# Mutating a nanobody against an IS30-like helix-turn-helix domain

The surface this nanobody covers runs from the acidic end of one helix, through a glycine-containing turn, into the next helix, and extends over a nearby loop bearing threonine, proline and tyrosine. It belongs to a transposase IS30-like HTH domain-containing protein from Eubacteriales.

Target sequence, possibly one domain of the protein: MENKEKKTKHTRLKYADRIEIQRLIEEGCTKTEIAEKIGVHFSTIYREIIRGGTPYSADEAQRRLTGE

Starting nanobody: QVQLVESGGGLVQAGGSLRLSCAASGYGFDRYVMGWFRQAPGKEREGVAAMNARGTRTLYADSVKGRFTISRDKGKNTVYLQMDSLKPEDTATYYCAAATVLENFKGYEQWGQGTQVTVSS

In silico complex, binder last:
């Protein structure tokens, strides 16, 4: 039953993480690749992409955390 | 939001070539993944080709590899599909679409109206 390694960090995404996510999206990384590079679970990236809008915006994602 | 308009479709003989264009207007073209899809009557829409925002990664359906080439021109906010060695099975309405993340032809949220390509035998 092993899903995947528990080496991912369990910290909340910070603004710096969101800037890196934006860069990785532009480079064409998949959600799985982004999760690996940032060091978080896939579900964190999945929800983050939705939060950041289309096209993904680190600033929009950060803003929506607090104000929806 | 980006608005997408396809052009360049038409009737062509098998073995021929066409180049489709997709003009994008609105905000954020340079940050979208762009893709081409097609749909023949009675069939589900399928992905054909896609390219990340930077133009450094591409995806192609197996059925078009080596025959179709996606490209983009940032100066004209346009994405292209060069279609060579066309076959009757390539007959379909072709759609341009935009997404946030490069995935296996999933997550496309903005769509053009389509342009018809007909390949006669």
């Amino acid at each position: 039953m092993e899903n995947k390694e528990k080496k991912t960090k369990h910290t909340r995404l910070k603004y710096a993480d969101r800037i890196e996510i934006q860069r990785l999206i532009e480079e064409g990384c998949t959600k799985t690749e982004i999760a690996e590079k940032i060091g978080v679970h896939f579900s964190t990236i999945y929800r983050e992409i939705i939060r950041g809008g289309t096209p993904y915006s680190a600033d929009e994602a950060q803003r929506r955390l607090t104000g929806e | 939001q980006v608005q997408l308009v396809e052009s360049g479709g038409g009737l062509v003989q098998a073995g021929g070539s066409l180049r489709l264009s997709c003009a994008a207007s609105g905000y954020g073209f340079d940050r979208y993944v762009m893709g081409w899809f097609r749909q023949a009557p009675g069939k589900e829409r399928e992905g054909v080709a896609a390219m990340n925002a930077r133009g450094t990664r591409t995806l192609y359906a197996d059925s078009v590899k080596g025959r179709f080439t996606i490209s983009r021109d940032k100066g004209k906010n346009t994405v292209y599909l060069q279609m060579d060695s066309l076959k009757p099975e390539d007959t379909a309405t072709y759609y341009c679409a935009a997404a946030t993340v490069l995935e296996n032809f999933k997550g496309y949220e903005q769509w053009g109206q389509g342009t018809q390509v007909t390949v006669s035998s």

Residues are numbered sequentially along each chain, not by an antibody scheme. However plausible they seem, all structures and binding effects here are computed, not measured. Each round mutates the working design, the best so far.

## Round 1: Thr100Val/Leu102Phe

Both mutations lie in the binder's CDR3 loop. The starting nanobody cannot be placed reliably on the target, so the old contacts are unknown.

The Thr100Val/Leu102Phe variant is predicted to bind better and becomes the working design. Val100 rests against target Thr54, and Phe102 against target Gly28. Added nonpolar surface may help seat the loop, though this round cannot separate the two mutations.

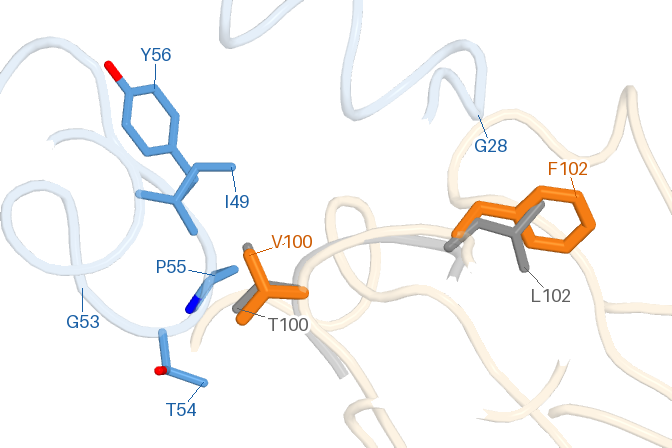
Thr100Val/Leu102Phe near target Gly28 and Thr54, with old side chains gray, new ones orange and target residues blue. Here and below, any dashes link polar atoms that lie close in one sampled model; the text counts only contacts that most of the models share.

## Round 2: Arg31Val/Ala53Arg

In CDR1, Arg31 lies against target Pro55 and hydrogen-bonds to the backbone of target Tyr56. In CDR2, Ala53 touches target Glu26.

Once Arg31Val/Ala53Arg is introduced, the predicted interaction weakens sharply, and the pair is dropped. No dependable complex emerges. Arginine may be too large for alanine's place, or valine too short to replace Arg31.

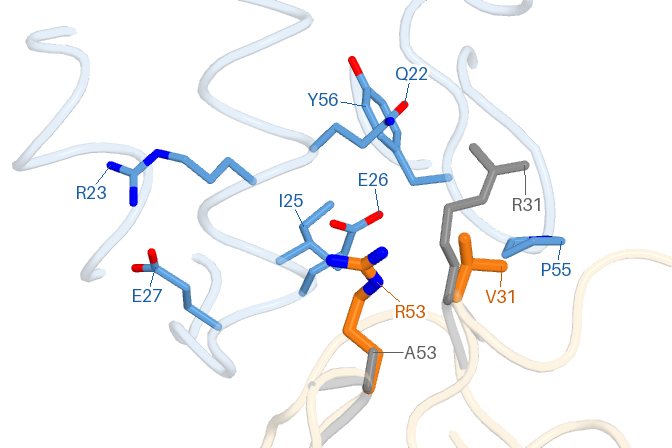
Arg31Val/Ala53Arg laid onto the earlier pose, near target Glu26, Pro55 and Tyr56.

## Round 3: Gly28Phe

The binder's own Gly28, in CDR1, only grazes target Pro55.

Where Gly28Phe is made, predicted affinity slips, so glycine stays. The nanobody's placement becomes uncertain. Perhaps the ring lacks room, or the loop needs a backbone shape that glycine adopts easily.

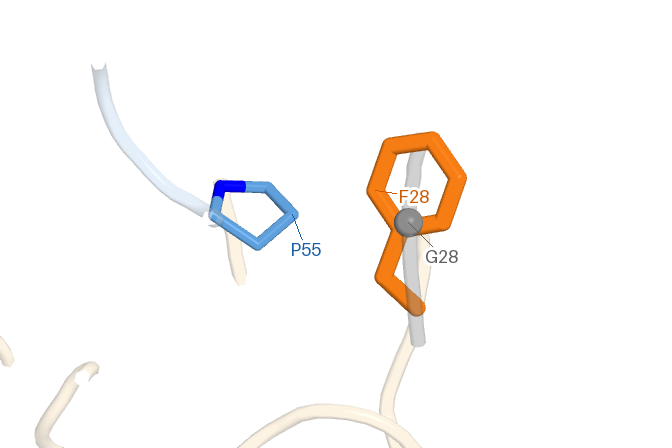
Binder Gly28Phe beside target Pro55.

## Round 4: Arg57Tyr/Phe102Tyr

Arg57 in CDR2 lies against target Gly28, hydrogen-bonds to its backbone and forms a salt bridge with target Glu33. Binder Phe102 covers the same glycine.

The Arg57Tyr/Phe102Tyr variant is expected to bind far worse and is discarded. It has no reliable pose. Tyrosine cannot reproduce the salt bridge, and a hydroxyl at 102 may be costly to bury; either could be responsible.

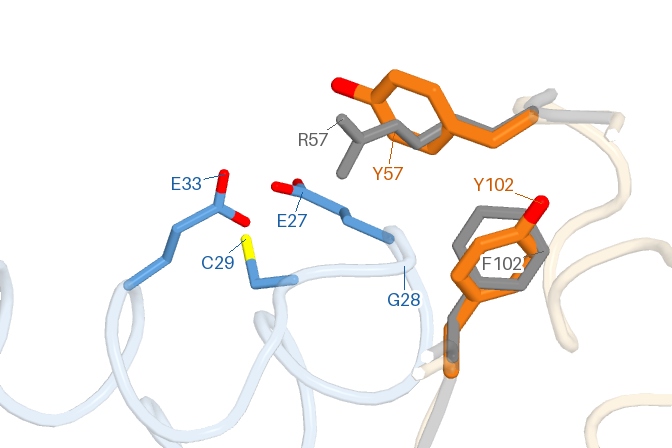
Arg57Tyr/Phe102Tyr laid onto the earlier pose, near target Gly28 and Glu33.

## Round 5: Phe102Ser

The binder's ring over target Gly28 is exchanged for a small polar side chain.

Once Phe102Ser is introduced, the modelled interaction weakens greatly, so phenylalanine remains. The variant finds no convincing position. Glycine leaves the target's backbone exposed, and serine is probably too small and polar to cover it.

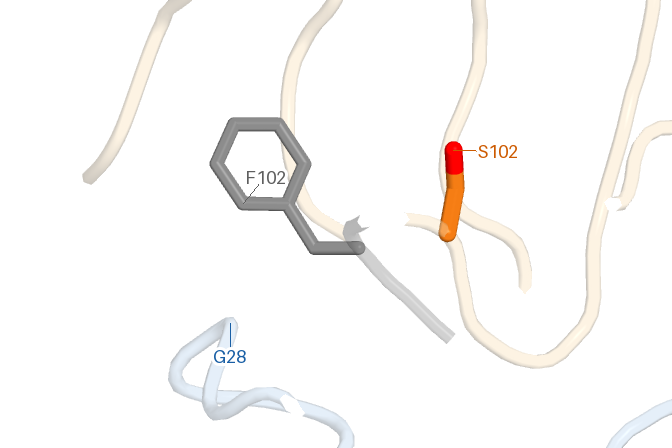
Phe102Ser laid onto the earlier pose, beside target Gly28.

## Round 6: Asn104Gly

Asn104 in CDR3 makes no lasting contact with the target.

Where Asn104Gly is made, computed affinity climbs, and the mutation joins the working design. Glycine makes no lasting contact either, so contacts do not explain the gain. Its backbone freedom might let the neighboring residues settle more comfortably.

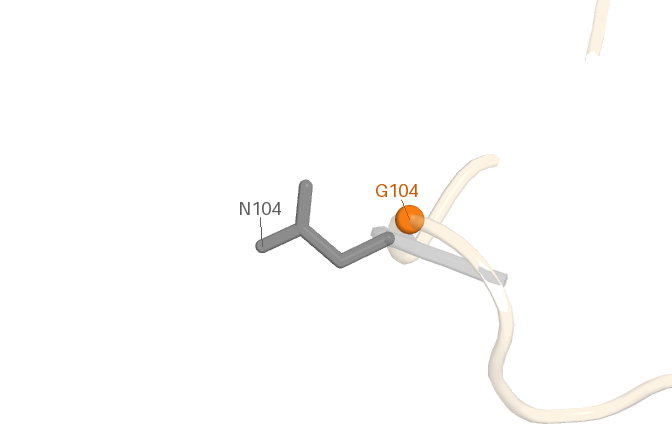
Asn104Gly, with no target residue close enough to draw.

## Round 7: Tyr32Leu/Val33Thr

Tyr32 in CDR1 touches target Thr54 and Pro55 and hydrogen-bonds to that threonine's backbone. Binder Val33 has no consistent target partner.

The Tyr32Leu/Val33Thr variant is predicted to bind far better, and both mutations are kept. Leu32 retains only the Pro55 contact, Thr33 still lacks a partner, and binder Val100 now reaches target Ile49. Leucine may fit the proline more easily, or threonine may support the loops, but the contacts alone hardly explain so large a gain.

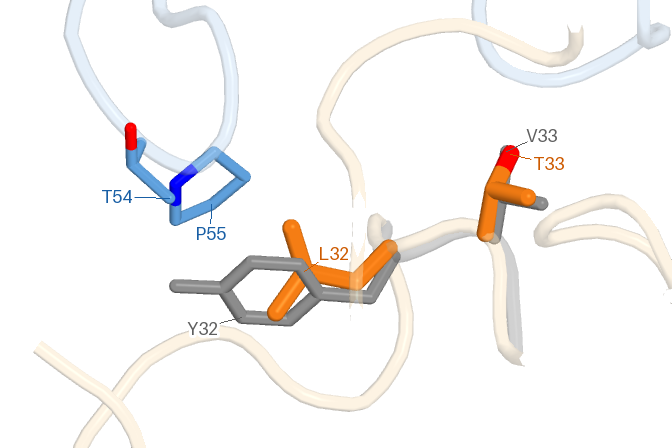
Tyr32Leu/Val33Thr near target Thr54 and Pro55.

## Round 8: Arg57Pro/Glu103Leu

Binder Arg57 engages target Gly28 and Glu33. Glu103 in CDR3 lies along target Thr30 and Lys31, making a salt bridge with the lysine and a hydrogen bond to its backbone.

Once Arg57Pro/Glu103Leu is introduced, the predicted interaction weakens severely, and neither mutation is kept. The binding geometry is unresolved. Removing both charged side chains is a likely cause, and proline may also distort CDR2.

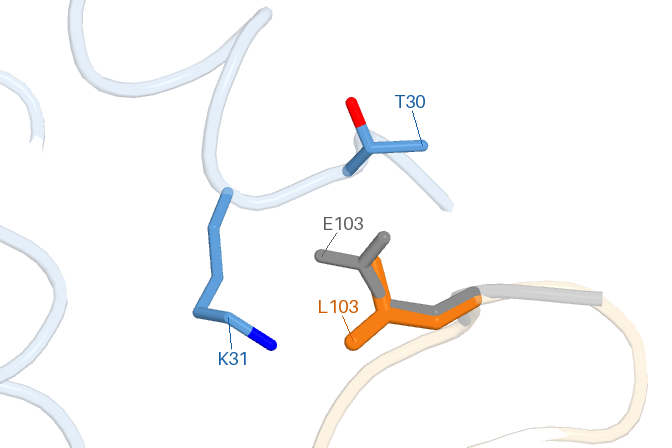
Glu103Leu laid onto the earlier pose, near target Thr30 and Lys31.

## Round 9: Arg54Leu

Arg54 in CDR2 touches target Glu26 and Glu27, with a backbone-to-backbone hydrogen bond to the first and a salt bridge to the second.

Where Arg54Leu is made, predicted affinity is roughly preserved, and the working design keeps arginine. Leucine loses the salt bridge but retains the packing and backbone bond. The charge pair apparently adds little, as is common where water competes for it.

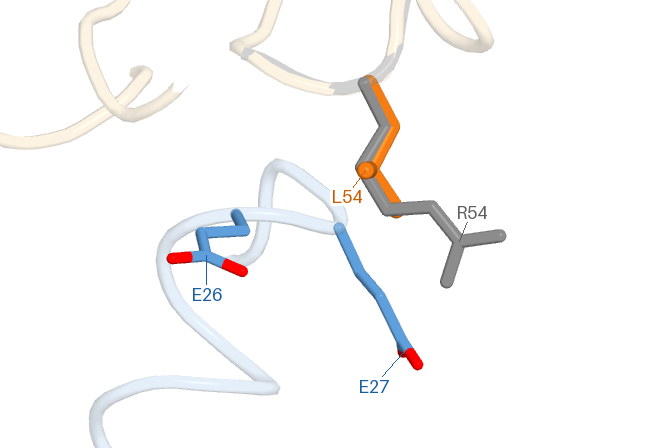
Arg54Leu beside target Glu26 and Glu27.

## Round 10: Glu103Arg

This mutation reverses the charge of the binder residue that touches target Thr30 and pairs with target Lys31.

The Glu103Arg variant is expected to bind much worse and is rejected. It cannot be positioned with confidence. Arginine probably repels the lysine, and its side chain cannot accept a backbone hydrogen bond as glutamate can.

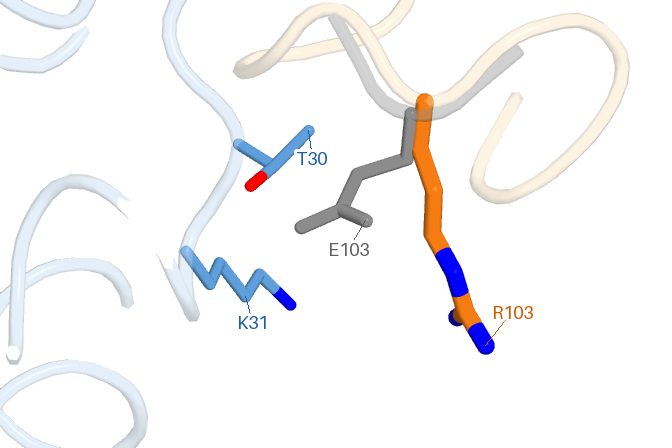
Glu103Arg near target Thr30 and Lys31.

## Round 11: Phe102Leu

Binder Phe102, over target Gly28, returns to its starting identity.

Once Phe102Leu is introduced, the modelled interaction persists about unaltered; Phe102 stays. Leucine covers the same glycine, suggesting that nonpolar bulk matters more than aromaticity. It also hints that Val100 drove the gain in round 1, although the background has since changed.

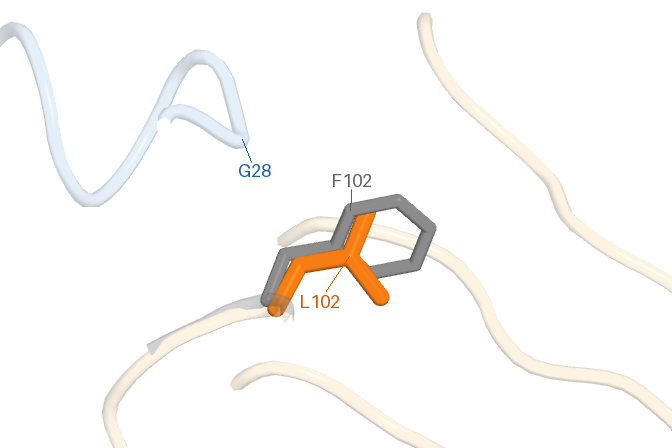
Phe102Leu beside target Gly28.

## Round 12: Gln110Arg

Gln110, at the end of CDR3, has no stable contact with the target.

Where Gln110Arg is made, computed affinity holds about level, and the mutation is not adopted. Arginine brushes target Thr54, and binder Glu109 gains a hydrogen bond to that residue. These peripheral contacts may simply replace interactions with water.

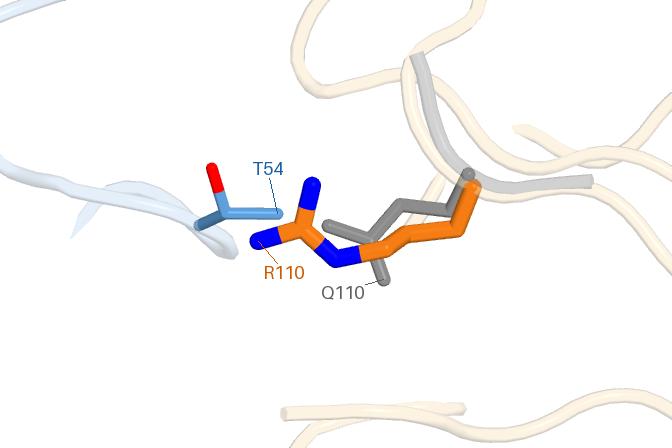
Gln110Arg near target Thr54.

## Round 13: Arg54Lys/Phe102Leu

Binder Arg54 sits against target Glu26 and Glu27, and binder Phe102 against target Gly28.

The Arg54Lys/Phe102Leu variant is predicted to bind about equally, leaving the working design unchanged. Lysine keeps the packing, backbone bond and Glu27 salt bridge, while leucine again covers the glycine. Both substitutions appear to conserve the relevant chemistry.

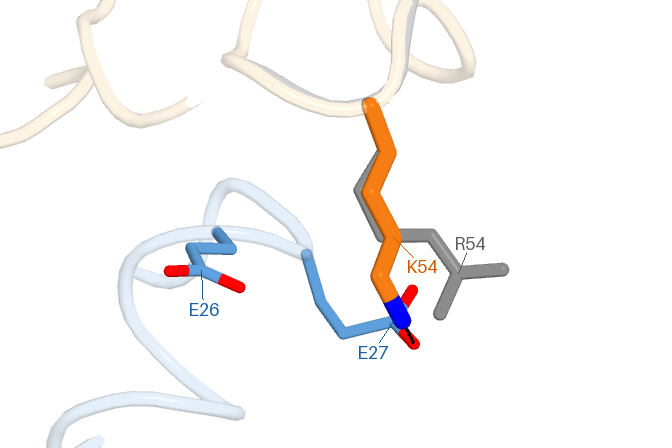
Arg54Lys beside target Glu26 and Glu27.

## Round 14: Asn52Ser

Asn52 in CDR2 hydrogen-bonds to the backbones of target Glu26 and Glu27 and touches target Glu27 and Gly28.

Once Asn52Ser is introduced, the predicted interaction strengthens, and serine is carried forward. It keeps only the bond to the Glu27 backbone, but its neighbors gain. Binder Ala53 bonds backbone to backbone with target Glu26, and binder Thr56 bonds to both backbone and side chain of target Glu27. Meanwhile, binder Val100 loses target Ile49. The smaller residue probably lets CDR2 fit closer around the helix end.

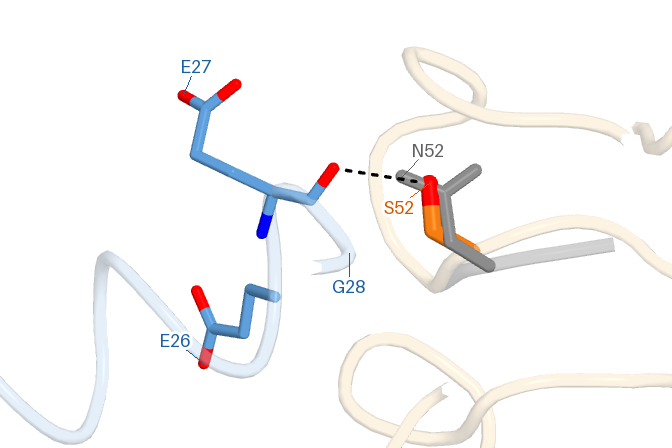
Asn52Ser near target Glu26, Glu27 and Gly28.

## Round 15: Arg31Lys

Binder Arg31 now touches target Glu26 as well as Pro55, and still bonds to the backbone of target Tyr56.

Where Arg31Lys is made, expected affinity is essentially preserved, and arginine stays. Lysine keeps only the Pro55 contact, which suggests that the others are dispensable.

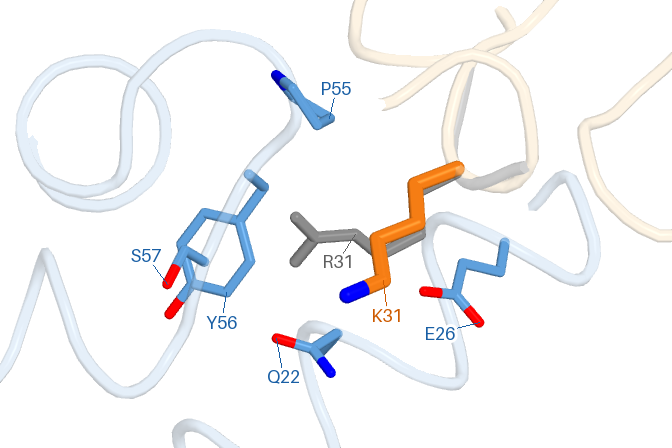
Arg31Lys near target Glu26, Pro55 and Tyr56.

## Round 16: Arg31Tyr/Thr56Lys

Binder Arg31 contacts target Glu26, Pro55 and Tyr56, while Thr56 in CDR2 hydrogen-bonds to target Glu27.

The Arg31Tyr/Thr56Lys variant is predicted to bind worse and is set aside. Tyr31 touches Glu26 and Pro55 without bonding to Tyr56. Lys56 trades threonine's hydrogen bonds for packing and a salt bridge with Glu27. Binder Ala53 loses its backbone bond and binder Arg54 its packing on Glu27, although Val100 regains target Ile49. A loosened CDR2 is a plausible cause, but tyrosine may contribute.

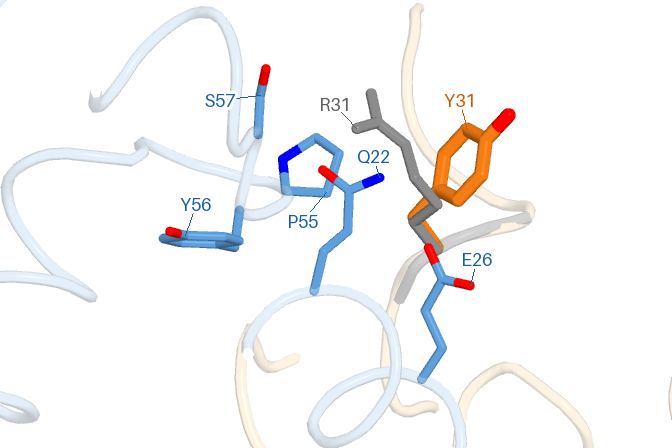
Arg31Tyr near target Glu26, Pro55 and Tyr56.

## Round 17: Arg31His

Here binder Arg31, with the same three target partners, changes alone.

Once Arg31His is introduced, the computed interaction persists much as before, and arginine is retained. Histidine touches target Glu26 and Pro55 and hydrogen-bonds to Glu26 instead of Tyr56. Several sizeable polar residues seem able to serve here.

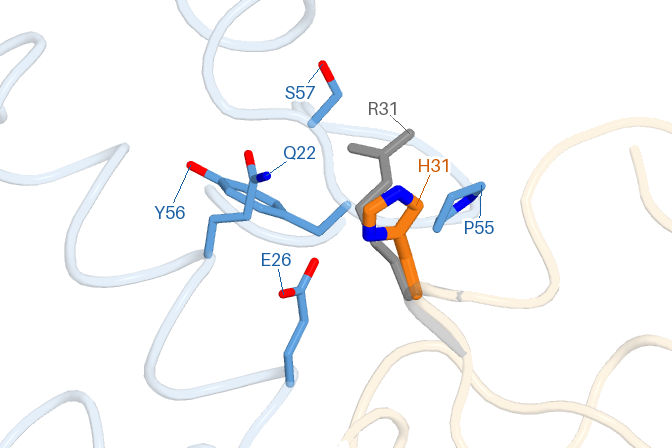
Arg31His near target Glu26, Pro55 and Tyr56.

## Round 18: Leu32Asn

Binder Leu32, which rests on target Pro55, becomes a polar residue of similar size.

Where Leu32Asn is made, predicted affinity slips, so leucine stays. Asparagine still touches the proline, and binder Val100 regains target Ile49, so no lost contact explains the decline. An amide probably pays more to shed water against proline's nonpolar ring.

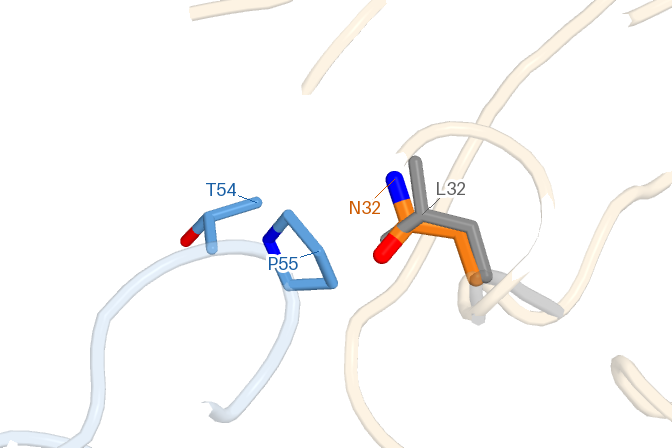
Leu32Asn near target Thr54 and Pro55.

## The final design: Tyr32Leu/Val33Thr/Asn52Ser/Thr100Val/Leu102Phe/Asn104Gly

The working design from round 14 is the best overall. It has a confidently modelled interface and is predicted to bind far better than the start.

Final sequence: QVQLVESGGGLVQAGGSLRLSCAASGYGFDRLTMGWFRQAPGKEREGVAAMSARGTRTLYADSVKGRFTISRDKGKNTVYLQMDSLKPEDTATYYCAAAVVFEGFKGYEQWGQGTQVTVSS

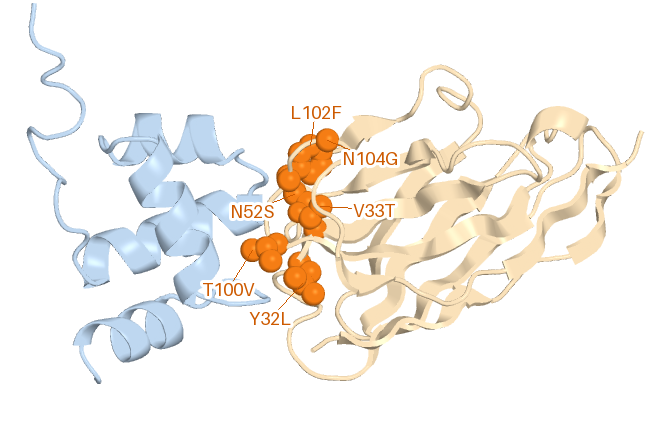
The final complex, with the target pale blue, the binder pale orange and side chains that differ from the start as orange spheres.

## What this target wants from a binder

In CDR3, the predictions favor a bulky nonpolar residue at 102, phenylalanine or leucine, over target Gly28, and glutamate at 103 against target Lys31. Glycine is preferred to asparagine at 104. Binder Val100 meets target Thr54 and Tyr56, while the untested Val101 sits among target Ile25, Thr30, Lys31 and Ile49.

In CDR2, they favor compact residues, Ser52, Ala53 and Thr56, that hydrogen-bond to target Glu26 and Glu27, largely through the target's backbone. Binder position 54 accepts arginine, lysine or leucine. Arg57, paired with target Glu33, looks worth keeping, although it is never mutated alone.

In CDR1, binder residues 27, 31 and 32 gather around target Pro55. The predictions favor glycine at 28, arginine, lysine or histidine at 31, and leucine at 32 accompanied by Thr33.

They disfavor serine at binder position 102, a positive charge at 103, a large ring at 28 and a polar amide at 32. More contacts are not necessarily better: the modelled target appears to reward a close backbone fit, nonpolar cover for its glycine and proline, and an acidic partner for its Lys31.